Biochemist: How does a small protein grip a surface where prolines and other nonpolar side chains lie among acidic groups and exposed backbone? That is the problem at this site on an alpha/beta fold hydrolase from Actinomycetes.

The target sequence is: MNTPHTSTTPTTMTPSLVLVPGFWLGAWAWDEVGAELADRGFPAQAVTLPGREPGQGDPTTTIEDQADGLAAVVAEAGRAGPVVLVAHSGGNLATSVALDRDPAMVSRVIYVDSGPAADGLVYDPTAQGERSVPLPPFDVLGETASLAGLSTSHLDRFRERAVPEPGPVVGRPIRLDNDARLRVPTTLICSSISAQEILRLARDGHPLMTEVNRLEDLTTVDLPTGHWPMWSQPVELACAIADAATAGVSTGQN

The starting minibinder is: MLSEKYLVRRAMKKMDEEQREEFLKELKEIEEEYPPGSPKFFAKLYDLLYRFNQKVIRRKKRERR

This is the structural model for those sequences.
């Protein structure tokens, strides 16, 4: 009777996950989700993009520098098997450039309350010429992104650990020229904005969402909560990420 | 997503009075053609904000001579 129990034995190669934080955030933002993914048998690593090191906002860092840093992490992870990228919010900029340069580097990209950037997008046109964009006060931030589900402890940690975003990342246009990126299997996990609303915004030409309408292989998942589901619903988000990461590998929906 | 209120407030804070008057005139023209808050309204707003931020940058460079 006492054959050792195997705790997890995937029948196919389990993808490794690379978790990309949104603006002001580093790898630390994914701590709870990363632990949940590990418990489910997914190798997961979170990144801190160039220009976001604690105590050192680097005002010269570009989207391209961040994409280079991200691509290096994905390439190393890819030596062990398939990679899935997971990008929250403003992590989409570096992710979009990295996929534009090498769309084959991942088996799937998952955007969390976000989506692919369109060529020419300036995320915040009022940030042009700014050296950095610090995390605003939460009453101001709440005007632009839902704080639903965040405790005072979440907000305290956010304020304590946030790093100003490099100005060039936020205020300069993204440059994309390889439409093969549009064929990358893509999942949107939609939290503060429903999938139905994101698709409407994309069809109707919203500058932050228009690229969604060009995707050739799109799946959407609703996870209703605020803009930071990695904190407000970490277990549910980890589950949604895990499900999305296996769908493109196991189903052959392409 | 960045709200109209946030973007307009940040942009106008940097403008001088002449730039604010010109900006508000052009913003009103966009509002008359596109429902405020609509996706196409935001596309026009982004173009307007980009142009005026460039005007502000150029003005500030002249004033530093």
């Amino acid at each position: 009777m006492n054959t050792p129990h195997t705790s997890t034995t995937p029948t196919t190669m389990t993808p490794s996950l690379v978790l990309v934080p949104g603006f002001w955030l580093g790898a630390w933002a994914w701590d709870e989700v990363g632990a949940e993914l590990a418990d489910r048998g997914f190798p997961a690593q979170a990144v801190t993009l160039p220009g976001r090191e604690p105590g050192q906002g680097d005002p010269t860092t570009t989207i391209e520098d961040q994409a280079d840093g991200l691509a290096a992490v994905v390439a190393e992870a890819g030596r062990a098997g398939p990679v899935v990228l997971v990008a929250h919010s403003g992590g989409n900029l570096a992710t979009s450039v990295a996929l534009d340069r090498d769309p084959a580097m991942v088996s799937r990209v998952i955007y969390v309350d976000s989506g692919p950037a369109a060529d020419g997008l300036v995320y915040d046109p009022t940030a042009q010429g700014e050296r950095s964009v610090p995390l605003p006060p939460f009453d101001v931030l709440g005007e632009t992104a839902s704080l639903a589900g965040l405790s005072t402890s979440h907000l305290d940690r956010f304020r304590e650990r946030a790093v100003p975003e490099p100005g060039p990342v936020v205020g300069r246009p993204i440059r994309l020229d390889n439409d093969a990126r549009l064929r990358v299997p893509t999942t949107l996990i939609c939290s503060s904005i429903s999938a139905q609303e994101i698709l409407r915004l994309a069809r109707d030409g919203h500058p932050l969402m228009t690229e969604v309408n060009r995707l050739e292989d799109l799946t959407t998942v609703d996870l209703p909560t605020g803009h930071w589901p990695m904190w407000s619903q970490p277990v549910e988000l980890a589950c949604a990420i895990a499900d999305a990461a296996t769908a493109g590998v196991s189903t052959g929906q392409n | 997503m960045l709200s109209e209120k946030y973007l307009v407030r940040r942009a106008m804070k940097k403008m001088d009075e002449e730039q604010r008057e010109e900006f508000l005139k052009e913003l009103k023209e966009i509002e008359e053609e596109y429902p405020p808050g609509s996706p196409k309204f935001f596309a026009k707003l982004y173009d307007l904000l980009y142009r005026f931020n460039q005007k502000v940058i150029r003005r500030k460079k002249r004033e530093r001579r």

Structural biologist: Every structure and binding outcome here is computed, not measured. The binder has 65 residues, so the three-digit residue numbers all belong to the target. Each round makes replacements in the best design so far, the incumbent.

Biochemist: What happens to predicted affinity with S to Q at position 3 and F to Y at position 42?

Structural biologist: It falls. In the binder's opening loop, S3 only grazes E143 and T144, whereas Q3 lies against Y123 and T144 and hydrogen-bonds to the Y123 backbone. However, M1 loses its backbone hydrogen bond to T144 and its packing on L201 and L208. In helix 3, Y42 keeps the phenylalanine's contact with H206 but loses P207. Either replacement could be responsible.

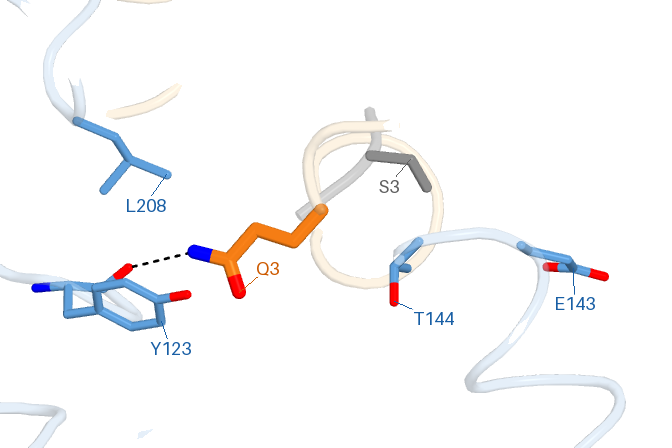
S to Q at position 3 near target Y123, E143, T144 and L208, with the old side chain gray, the new one orange and target residues blue. In every panel, a dashed line is a polar contact in that particular model; the text counts only contacts that most of the models share.

Biochemist: Would you expect M to L at position 12 and F to M at position 42 to loosen the binder's hold?

Structural biologist: No, the predicted hold tightens, and this becomes the incumbent. Position 12, in helix 1, has no steady target contact either way. M42 touches H206 and P207 as F42 does, while Y50 and Q54 lose hydrogen bonds to Q128. These contacts don't explain the gain.

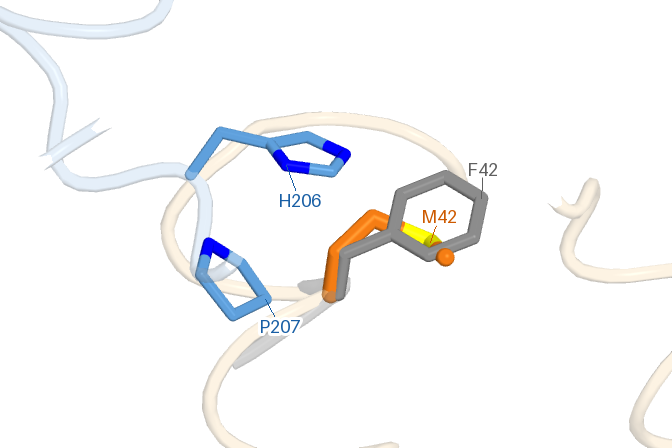
F to M at position 42 beside target H206 and P207.

Biochemist: I need something at least as good as the incumbent. Does K to Y at position 5 with L to I at position 49 clear that bar?

Structural biologist: Yes, it is predicted to match, though a tie leaves the incumbent in place. In helix 1, K5 only brushes E143 and Y5 finds no lasting partner, while neighbouring Y6 loses V140. In helix 3, I49 covers P125 and T126 like its isomer leucine.

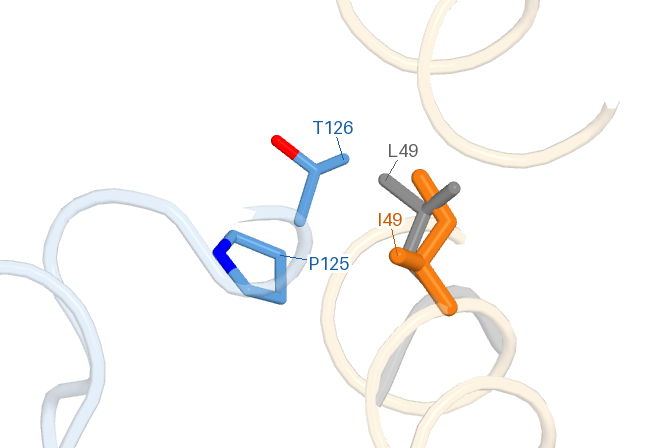
L to I at position 49 beside target P125 and T126.

Biochemist: Describe the effect of S to Y at position 3 and P to Y at position 39.

Structural biologist: Predicted affinity falls sharply. Y3 reaches Y123, H206 and L208, but M1 loses L208, M209 and its backbone bond to T144. Both larger residues tried at position 3 thus seem to dislodge M1. In helix 3, Y39 trades proline's packing on L201, D204 and H206 for contact with G205 and a backbone bond to D204, which may add to the cost.

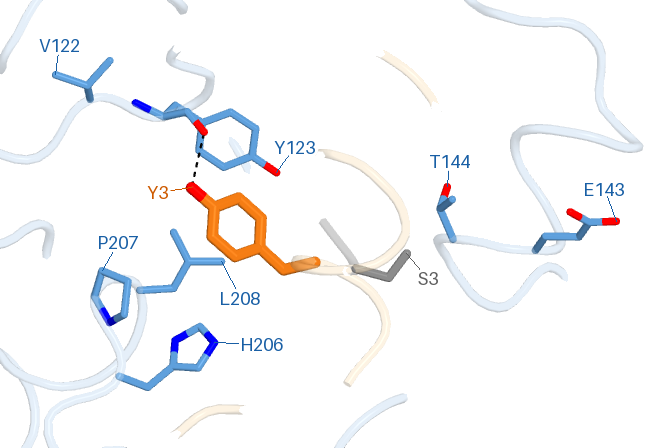
S to Y at position 3 among target Y123, T144, H206 and L208.

Biochemist: Would L to P at position 2 and M to A at position 42 loosen the hold?

Structural biologist: Yes, the modelled hold loosens. L2 rests against Y123, D124 and T144, while P2 keeps only Y123. A42 still touches H206 and P207, but offers less nonpolar surface than methionine. New contacts from A43 to P207 and Y50 to Q128 apparently don't compensate.

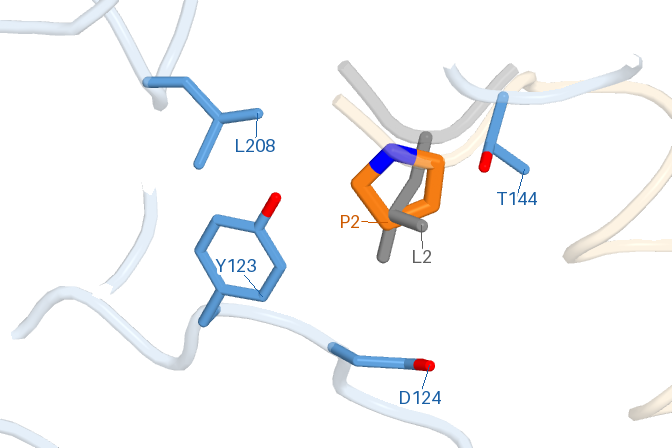
L to P at position 2 near target Y123, D124 and T144.

Biochemist: Does P to A at position 39 with L to V at position 49 measure up to the incumbent?

Structural biologist: Yes, it surpasses it in predicted affinity, and both replacements carry forward. A39 keeps D204 and H206 but releases L201, and V49 still covers P125 and T126. In helix 1, Y6 leaves V140 to hydrogen-bond with D124, and L7 reaches P125. The smaller side chains may let the binder settle differently, although M42 loses P207 and Y46 loses its bond to the Y123 backbone.

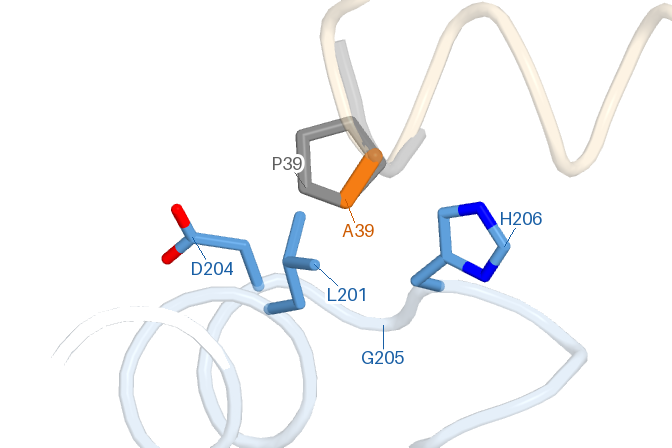
P to A at position 39 near target L201, D204 and H206.

Biochemist: How does predicted affinity respond to L to P at position 2 and Y to F at position 50?

Structural biologist: It holds steady, so the incumbent stays. P2 again keeps only Y123, and M1 loses L201. In helix 3, F50 preserves the ring's packing on V122, P125 and Q128 without tyrosine's hydrogen bonds to Q128, while Y46 regains its bond to Y123. Since P2 is tolerated here, A42 looks the likelier cause of the earlier drop.

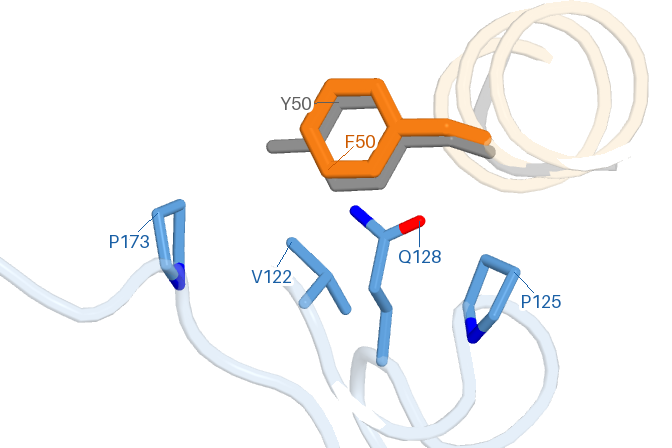
Y to F at position 50 beside target V122, P125 and Q128.

Biochemist: Do you expect a looser grip from A to D at position 39 and Y to I at position 50?

Structural biologist: Yes, the computed grip loosens. D39 gives up alanine's packing and puts a negative charge near D204, which probably repels it. I50 keeps the ring's packing partners, but hydrogen bonds to Q128 disappear from positions 50, 53 and 54. The two effects can't be separated.

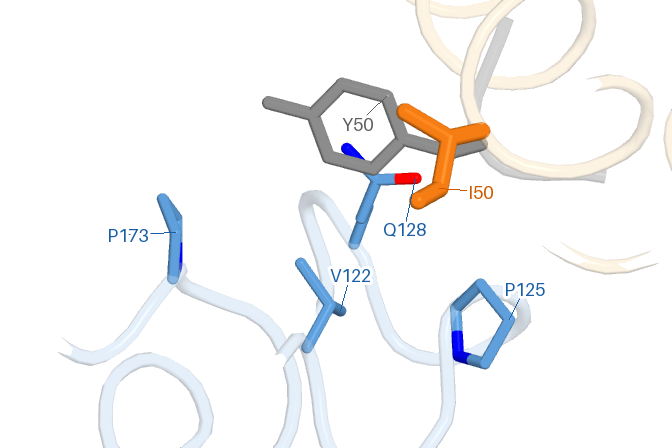
Y to I at position 50 beside target V122, P125 and Q128.

Biochemist: Is R to H at position 10 with V to L at position 49 at least as good as the incumbent?

Structural biologist: No, its predicted affinity falls short. In helix 1, the shorter H10 touches T126 but lacks arginine's hydrogen bond to it. L49 still covers P125 and T126, yet Y6 moves from D124 back to V140, and L7 leaves P125. That reversal suggests valine at position 49 helps helix 1 make those contacts.

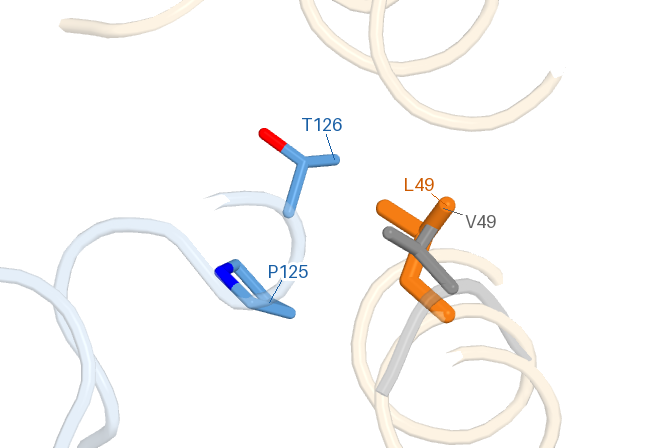
V to L at position 49 beside target P125 and T126.

Biochemist: What change follows from R to H at position 10 and A to R at position 39?

Structural biologist: Predicted affinity falls. H10 again lacks the bond to T126. R39 loses alanine's packing on D204 and H206 and merely skims R203 and D204, forming no salt bridge despite its positive charge. Both losses may matter.

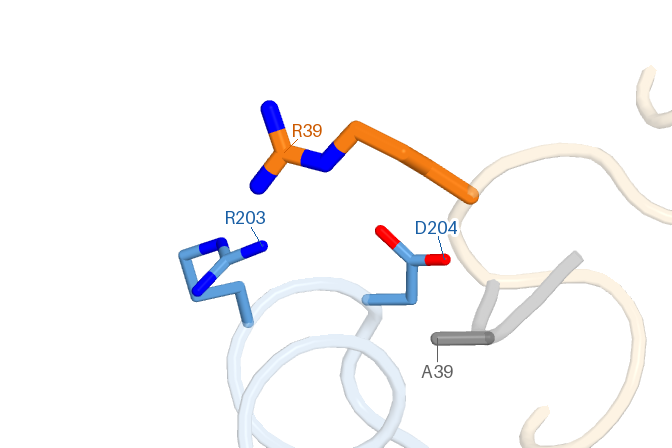
A to R at position 39 near target R203 and D204, with the old binder laid onto the new pose.

Biochemist: Would N to V at position 53 and I to V at position 57 weaken the hold?

Structural biologist: No, the predicted hold tightens, giving a new incumbent. Both sit in helix 3. V53 gives up asparagine's bond to the Q128 backbone but packs against T126 as well as Q128, and V57 adds G129 to its Q128 contact. K14 also gains packing on T126, while Q54 loses its bond to Q128. Close nonpolar contact here may outweigh the lost hydrogen bonds.

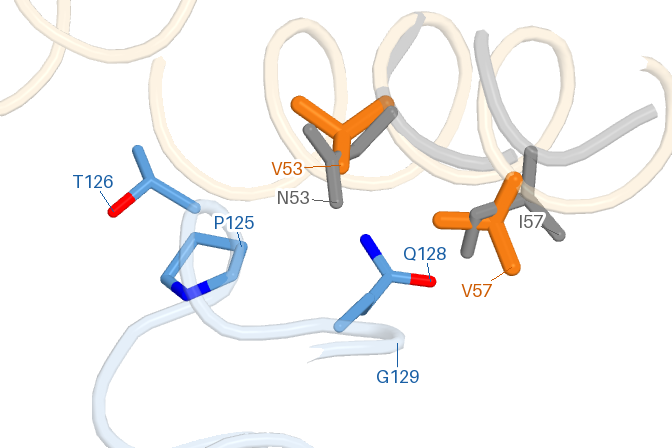
N to V at position 53 and I to V at position 57 near target T126, Q128 and G129.

Biochemist: Does K to T at position 14 with A to I at position 43 reach the incumbent's level?

Structural biologist: No, it is predicted to fall short. From helix 1, K14 packs against T126, hydrogen-bonds to its backbone and forms a salt bridge with E130. The short, neutral T14 does none of this. In helix 3, I43 turns alanine's glancing contact with P207 into packing, apparently too little in return.

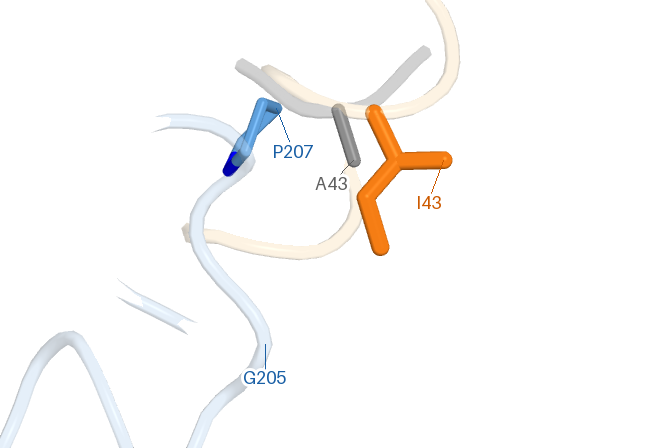
A to I at position 43 beside target G205 and P207.

Biochemist: Describe the result of M to E at position 42 and A to R at position 43.

Structural biologist: Predicted affinity falls. E42 still touches H206, and R43 gains a hydrogen bond to the G205 backbone, so the contacts alone don't account for it. Partly shielding the new charges from water may be costly.

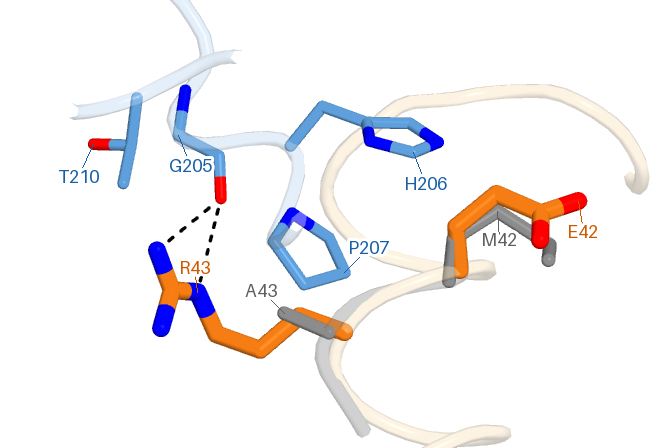
M to E at position 42 and A to R at position 43 near target G205, H206 and P207.

Biochemist: Should Q to E at position 19 and Y to F at position 50 loosen the grip?

Structural biologist: No, the modelled grip is about the same, and the incumbent stays. Position 19, in helix 2, makes no steady target contact with either residue. F50 retains V122, P125, Q128 and its backbone hydrogen bond, though L2 loses Y123. The tyrosine hydroxyl again looks dispensable.

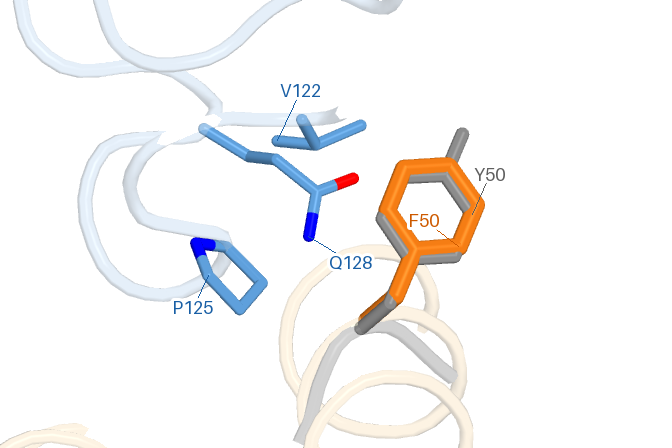
Y to F at position 50 against target V122, P125 and Q128.

Biochemist: Can K to Y at position 14 with Y to Q at position 50 at least equal the incumbent?

Structural biologist: No, its computed affinity falls short. Y14 keeps the T126 contacts but makes a hydrogen bond to E130 in place of the salt bridge. Q50 keeps its backbone bond, yet positions 50, 53 and 57 all stop packing against Q128. Losing the charge, the ring or both could explain it.

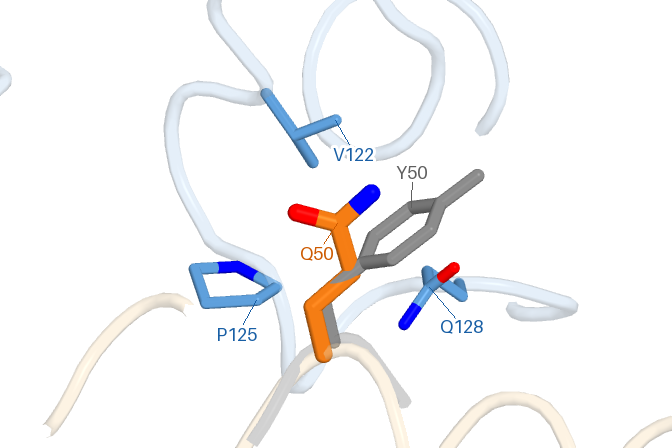
Y to Q at position 50 beside target V122, P125 and Q128.

Biochemist: Which design comes out best overall?

Structural biologist: The one from round eleven, carrying L12, A39, M42, V49, V53 and V57. It is predicted to bind far better than the start, and its interface is modelled with confidence.

Its sequence is: MLSEKYLVRRALKKMDEEQREEFLKELKEIEEEYPPGSAKFMAKLYDLVYRFVQKVVRRKKRERR

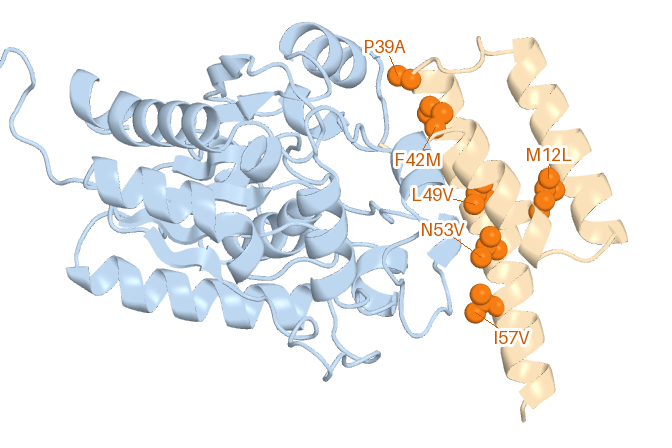
The whole final complex, with the target pale blue, the binder pale orange and side chains that differ from the start as orange spheres.

Biochemist: So what does this target want from a binder?

Structural biologist: The replacements come in pairs, so individual preferences are inferences. The predictions favor M1 lying against I193, L201, L208 and M209, with a small residue at position 3. In helix 1 they favor Y6 bonding to D124, and long, positive side chains: R9 for E143, R10 for T126, and K14 for T126 and E130.

In helix 3 they favor mostly nonpolar packing: alanine at 39, methionine at 42, Y46 against P125 and P207, an aromatic ring at 50, and compact valines at 49, 53 and 57 along the target's P125 to G129 stretch. They argue against bulk at 3 or 39, charge at 39 or 42, and giving up the long basic side chains at 10 and 14.